# A minibinder for a Hyphomonas lipocalin-like protein

The starting design is a 63-residue minibinder that lays three strands and a loop against its target, a lipocalin-like domain-containing protein from Hyphomonas.

Target sequence: MGLNPNYAAVSGRQQVTGRWAITLPGEFNRREEEAGLCFWRPGLTIWLTAYGAEDGMTIEQRLARDRGNASPEATDMVESHEDGVGRLSYRLAETRADGVIVNGLYSYVHGEAGQVMVAAYFDSDTDLEAARKVSASITYTG

Starting binder: MLTVAIPRVSENGDNYVVRVLFEKDGMLLPPVFFRFPKSDLDGFKKLLEEVKEGKAEEIRRRR

The two are predicted to dock like this:
């Protein structure tokens, strides 16, 4: 149940760049990496990667790209585009070369001038529900 | 060290979509996507075989 004491522990509302915010349901370790911003605890690892908007693409075009990139084995796909924010999420279970199964929740949130990808690797249904709360909490602030 | 944990390929229209989960220091990273036209498949296969055979050029940068 313990967090890693060698890394910062954070909870609640987190500003992710100047354009995005999220809310963590409980305490997570936090680390910045080249691959993105990582929040994790035993059983749940959440990556956030923020990008600027691509030249000339609308939110709907970006959602269509994300849909097209999704594995045909993806499940629980949900999409919306409301109030200037486009959202897509889905689950995908994949097997590593060593035989271990990775359960992922992948979420994409698009605003007028930027986008965030969230990859959440979870062990349990409780961890999945926490990942869904984080993905749903993503707000475009600017 | 960066390694490939889960390589996947799928199709979308006239394109292949490559999706890779990398692992670094025991931690699984976010997925990386690469799209290319199906018509370019043989070119990418040749490129990958050259890399496998050790033919990649080393890039050295000085500052």

The binder's loop, M27 to P31, rests on a largely aromatic surface that includes target W47, Y106 and Y121. From the strands, binder R8, R19 and E23 form salt bridges, while N12, V17 and F33 lean on a target helix at G68 and N69. All structures and outcomes here come from computation, not measurement.

Each mutant is made from, and compared with, the baseline, meaning the best design so far. Replacements are always in the binder.

## E23K+L29Q

Q: E23 forms a salt bridge with target R96, and L29 lies against target A35 and W47. What do lysine and glutamine do here?

A: They are predicted to impair binding. K23 puts a positive charge beside target R96, and Q29 loses the contact with target A35. Repulsion and poorer packing may both contribute.

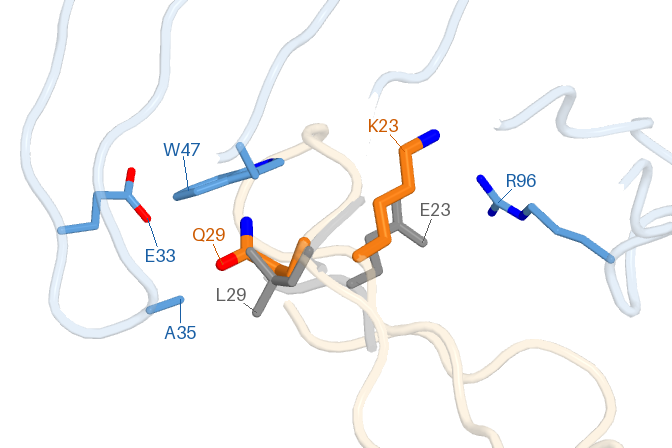
E23K+L29Q near target E33, A35, W47 and R96, with old side chains gray, new ones orange and target residues blue. In every panel, a dashed line is a polar contact in that particular model; the description keeps to bonds found in a majority of the models.

## L28V+P31W

Q: L28 touches target V102 and Y121, and P31 touches target Y106 and M117. How does the loop take a smaller valine and a larger tryptophan?

A: The predicted loss is large. No reliable bound arrangement emerges, so the new contacts are unknown. Tryptophan may be too bulky, or valine may distort the loop.

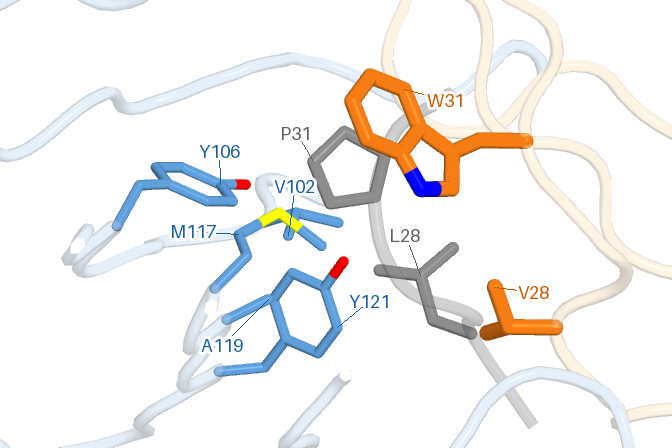
L28V+P31W overlaid on the earlier design's pose, with target V102, Y106, M117, A119 and Y121.

## N15D

Q: N15, on the second strand, makes no lasting contact with the target. Does aspartate there matter?

A: It is computed to be favorable, and N15D joins the baseline. D15 makes no lasting contact either. Binder R19 now rests against target L92 and Y106, but it also does so in E23K+L29Q, so the contacts leave the gain unexplained.

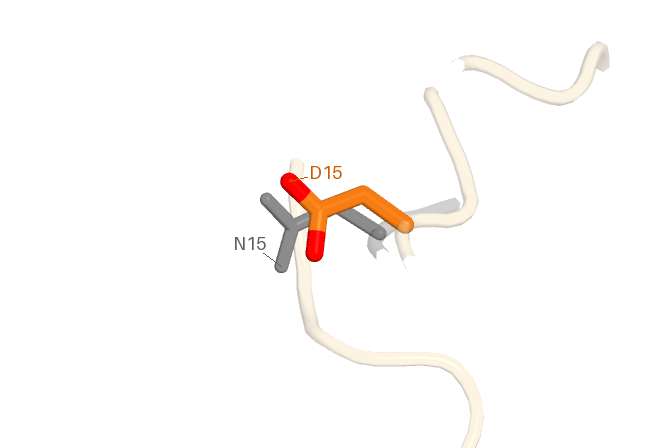
N15D, with no target residue near enough to draw.

## L21Q+L28F

Q: L21, on the second strand, and L28, in the loop, both meet target Y121. What if one turns polar and the other aromatic?

A: The pair is expected to hurt greatly. The mutant cannot be placed on the target with confidence. The leucines plausibly form a fitted nonpolar patch that either replacement could spoil.

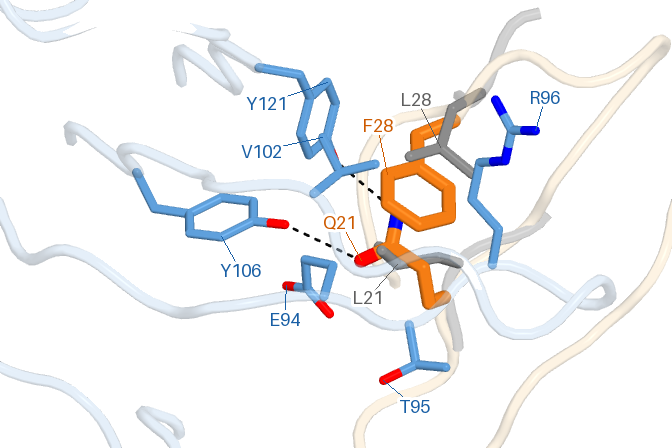
L21Q+L28F with target E94, T95, R96, V102, Y106 and Y121.

## L21A+E23R

Q: L21 contacts target Y121, and E23 pairs with target R96. How do alanine and arginine compare?

A: They are predicted to diminish binding sharply. A21 no longer holds contact with the target, and R23 faces the like charge of target R96. A new salt bridge from binder K24 to target E33 apparently cannot compensate.

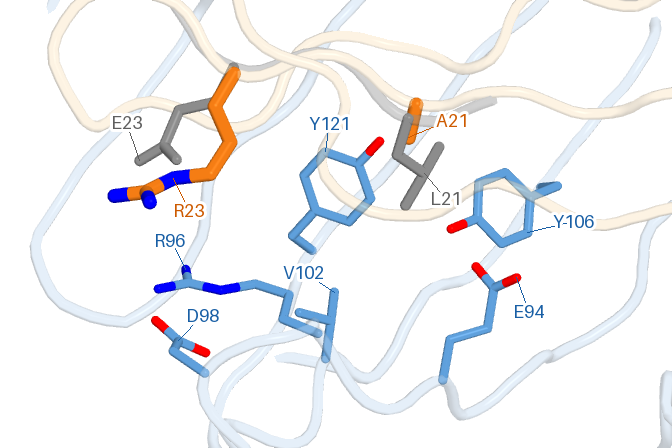
L21A+E23R with target E94, R96, D98, V102, Y106 and Y121.

## E23K+F33Y

Q: F33, on the third strand, leans on target N69. What happens when it gains a hydroxyl while E23, the partner of target R96, becomes lysine?

A: The result is a predicted loss. Y33 keeps its contact and adds hydrogen bonds to target Y90 and Y108, but K23 again sits near target R96. The charge reversal is the likelier cause, though tyrosine's own effect is not isolated.

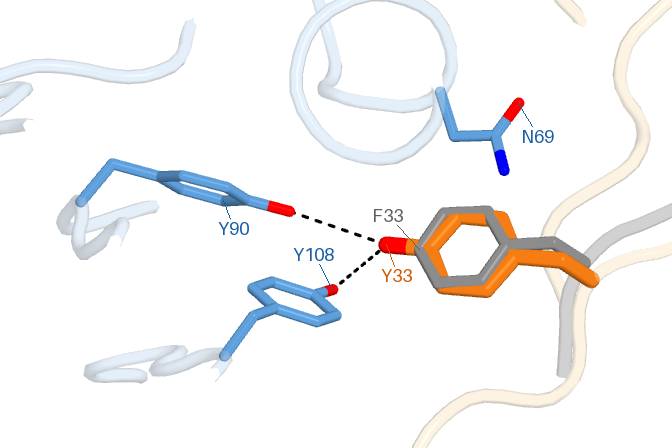
F33Y with target N69, Y90 and Y108.

## S10R+L29Y

Q: S10, on the first strand, touches target P72, and L29 touches target A35 and W47. What comes of enlarging both?

A: Predicted binding is about the same, and the baseline stays. R10 hydrogen-bonds to the target backbone from G68 to A70, and Y29 keeps leucine's contacts while bonding to target E33. Binder N12 and R19 lose some packing, which may offset these additions.

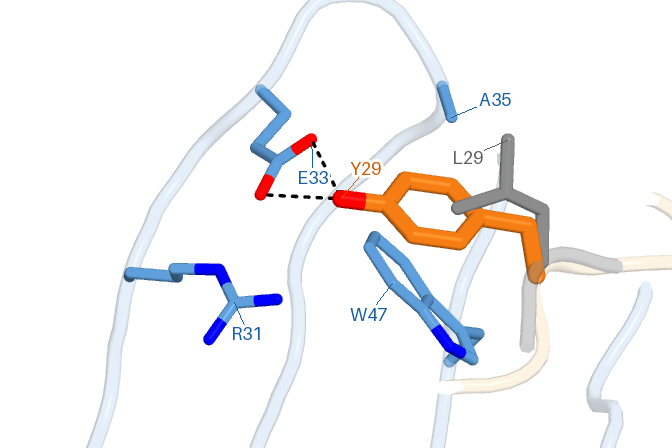
L29Y with target R31, E33, A35 and W47.

## V17N

Q: V17, on the second strand, sits against target N69. Does a polar side chain suit that polar neighbor?

A: The replacement is computed to be unfavorable. N17 only grazes target N69, and binder S10 and N12 lose contacts with target P72 and G68, respectively. Valine favors strands and probably keeps this edge seated.

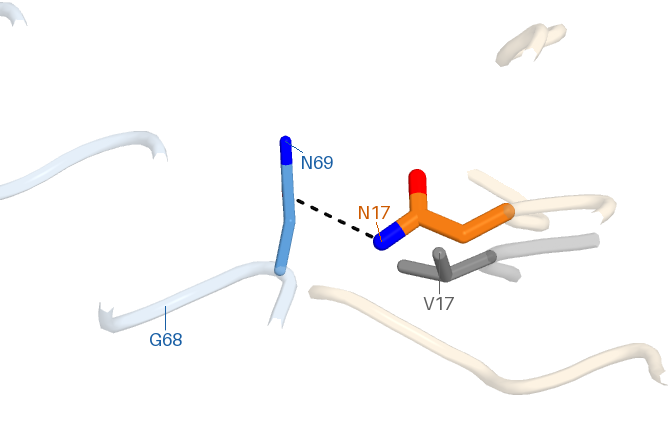
V17N with target G68 and N69.

## P7V+E49Q

Q: Neither P7, on the first strand, nor E49, in the first helix, consistently touches the target. What follows from valine and glutamine?

A: A large predicted gain follows, and both enter the baseline. Neither new residue engages the target, and the small shifts elsewhere, including a hydrogen bond from binder N12 to target N69, do not readily explain it. Removing proline may regularize the strand carrying I6 and R8, but the credit cannot be divided between the replacements.

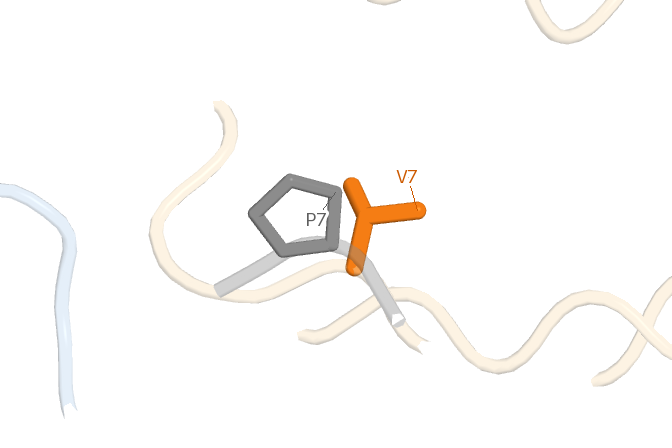
P7V, with no target residue near enough to draw.

## I6T

Q: I6, on the first strand, lies across target E94, R96 and V102. How does threonine fare?

A: It is expected to hurt. T6 gains a hydrogen bond to target E94 but no longer reaches target V102. The polar bond seems a poor trade for isoleucine's nonpolar bulk.

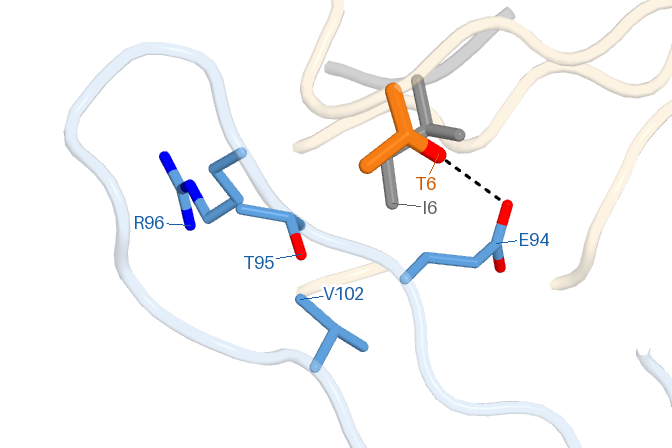
I6T with target E94, T95, R96 and V102.

## P31N

Q: P31 rests on target Y106 near the end of the loop. What does asparagine do in its place?

A: It is predicted to impair binding severely. N31 still meets target Y106, but binder R19 stops packing against that ring and binder L29 loses target A35. Proline's rigid, nonpolar ring probably holds the loop in a useful shape.

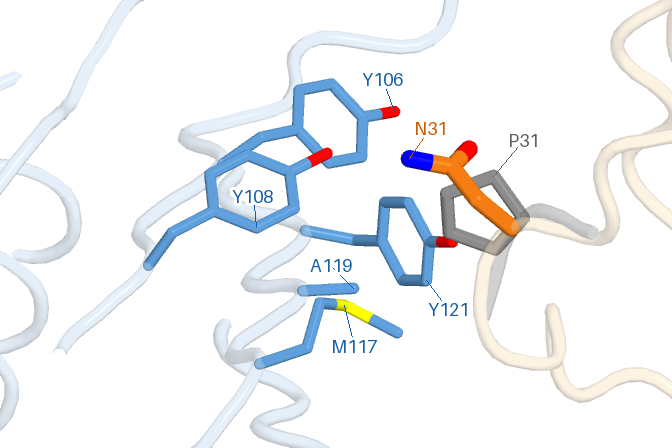
P31N with target Y106, Y108, M117, A119 and Y121.

## A5G+N12R

Q: On the first strand, A5 skims target R96 and A97, while N12 touches target G68 and hydrogen-bonds to target N69 and the R65 backbone. What about glycine and arginine?

A: Together they are computed to be strongly unfavorable. G5 remains marginal, and R12 trades both hydrogen bonds for one to the backbone of target G68. Glycine may loosen the strand, or arginine may fit poorly against the helix.

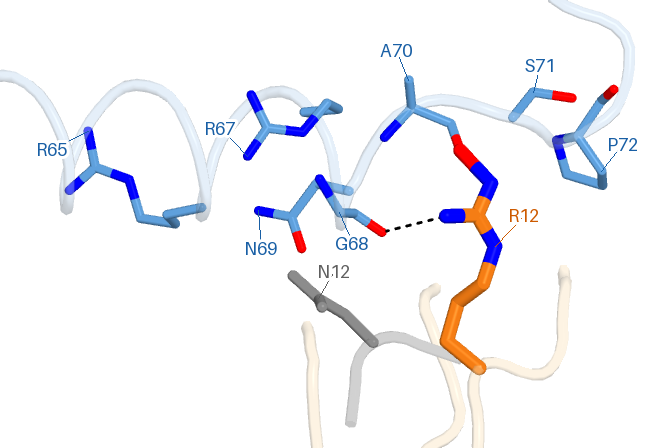
N12R with target R65, G68, N69 and their neighbors.

## E11P+L29V

Q: E11 brushes target G68. L29 contacts target A35 and W47, and its backbone hydrogen-bonds to target Y121. What do proline and valine change?

A: They bring a large predicted loss. P11 has no stable contact, and V29 scarcely reaches leucine's partners, losing the hydrogen bond. Valine may be too short, and proline may disrupt the first strand.

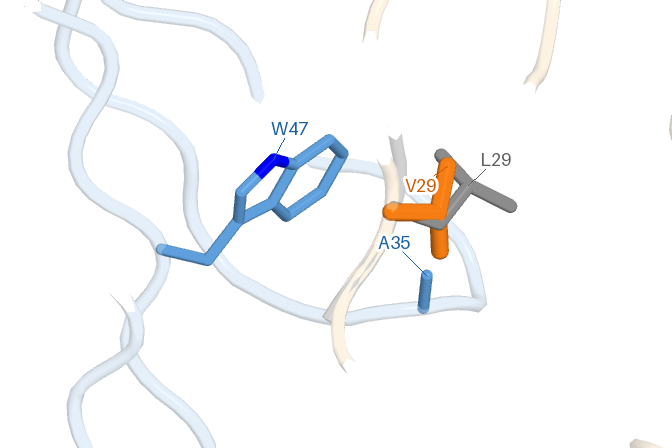
L29V with target A35 and W47.

## N12H+L29I

Q: N12 bonds to the target helix, and L29 lies on target A35 and W47. How do histidine and leucine's isomer perform?

A: The mutant is predicted to diminish binding greatly. H12 loses the hydrogen bonds and only skims target G68, whereas I29 keeps leucine's contacts. That points toward position 12, although isoleucine's branching near the backbone could also strain the loop.

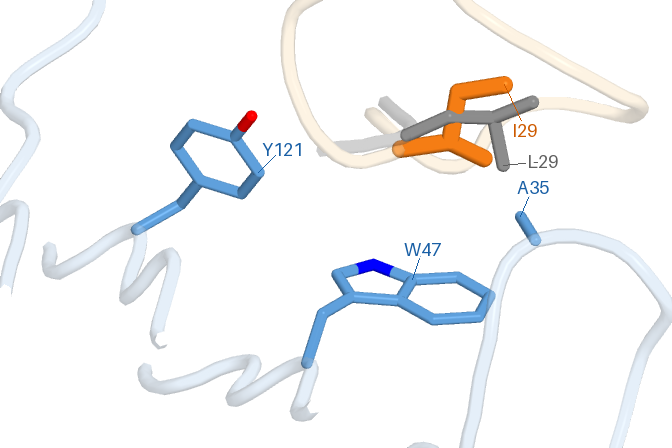
L29I with target A35, W47 and Y121.

## V17L+R35Q

Q: V17 touches target N69, and R35, on the third strand, lies near the like-charged target R65. What if the first grows and the second turns neutral?

A: This is expected to hurt substantially. L17 still meets target N69 and Q35 grazes it, but binder N12 and F33 lose packing against the helix. Leucine may wedge the surfaces apart, outweighing any relief from repulsion, or arginine may have value of its own.

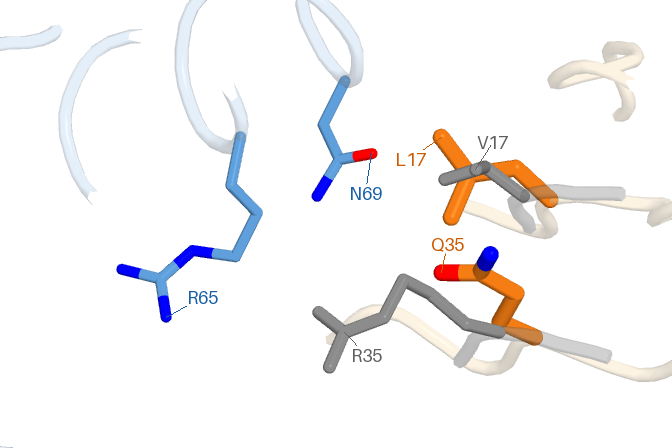
V17L+R35Q with target R65 and N69.

## E11Q+N12S

Q: E11 lightly contacts target G68, and N12 engages target R65, G68 and N69. What is the effect of neutral glutamine and small serine?

A: They are predicted to improve binding, and both are kept. Q11 has no persistent contact, and S12 rests on target G68 without asparagine's hydrogen bonds, so those appear dispensable. Binder P30 shifts from target A35 to M117. Serine's compact fit or the removal of a negative charge could be responsible.

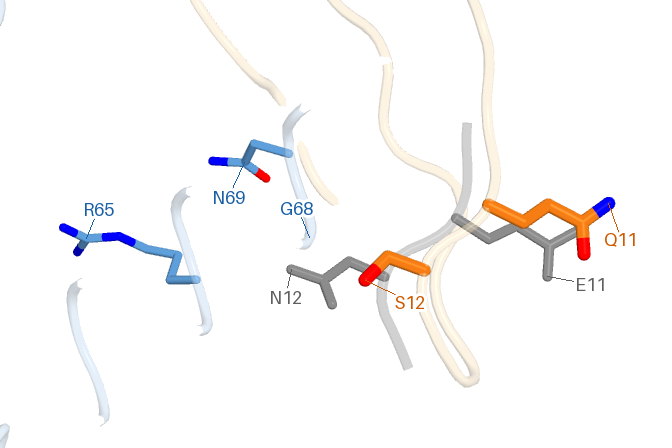
E11Q+N12S with target R65, G68 and N69.

## I6V+P31N

Q: I6 spans target E94, R96 and V102, and P31 meets target Y106. How does this baseline respond to valine and asparagine?

A: The predicted loss is large. V6 falls short of target V102, and although N31 retains target Y106, binder L29 again loses target A35. P31N alone is very costly on the previous baseline, so it probably accounts for much of this, leaving valine's share uncertain.

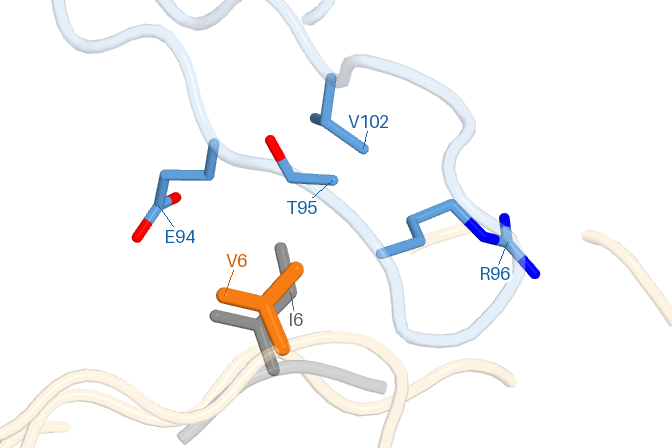
I6V with target E94, T95, R96 and V102.

## The resulting design

The best design carries P7V+E11Q+N12S+N15D+E49Q. It shows a large predicted gain over the start, and its interface is modelled with confidence.

Final binder: MLTVAIVRVSQSGDDYVVRVLFEKDGMLLPPVFFRFPKSDLDGFKKLLQEVKEGKAEEIRRRR

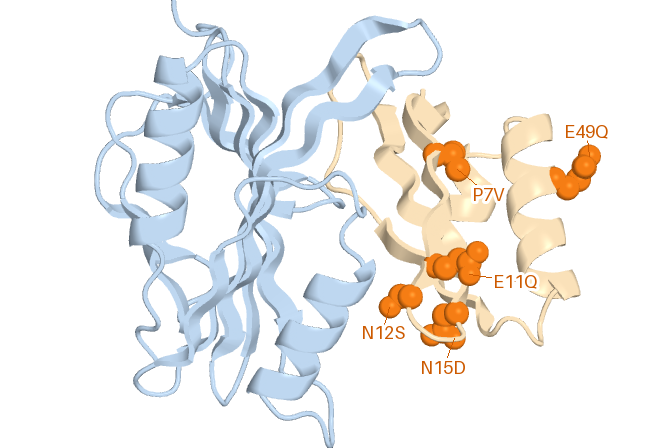
The final complex, with the target pale blue, the binder pale orange and side chains that differ from the start as orange spheres.

## What this target wants

The predictions favor a nonpolar, well-shaped binder loop, M27 to P31, over target W47, Y106 and Y121, with backbone hydrogen bonds from binder L28 and L29. Proline at 31 is clearly preferred to asparagine. Leucine suits binder positions 21, 28 and 29, and tyrosine may be tolerated at 29, though this evidence comes from paired replacements. Alongside the loop, binder I6 supplies nonpolar reach to target V102.

Around this patch, they favor complementary charges: binder E23 against target R96, binder R8 against target E73 and E94, and binder R19 against target E94. The final model also pairs binder R60 and R63 with target E34. Of these positions only 23 is varied, and every mutant with a positive charge there is a predicted loss.

Against the target helix at G68 and N69, compact side chains do best, with valine at binder position 17 and serine or asparagine at 12. Mutants with bulkier residues at either position fare much worse. Trading nonpolar packing for polar groups is also best avoided, since extra hydrogen bonds do not reliably raise predicted binding. The favored designs leave the central contacts intact and differ mostly at positions with little or no contact, where they lose a strand proline and adjust charge.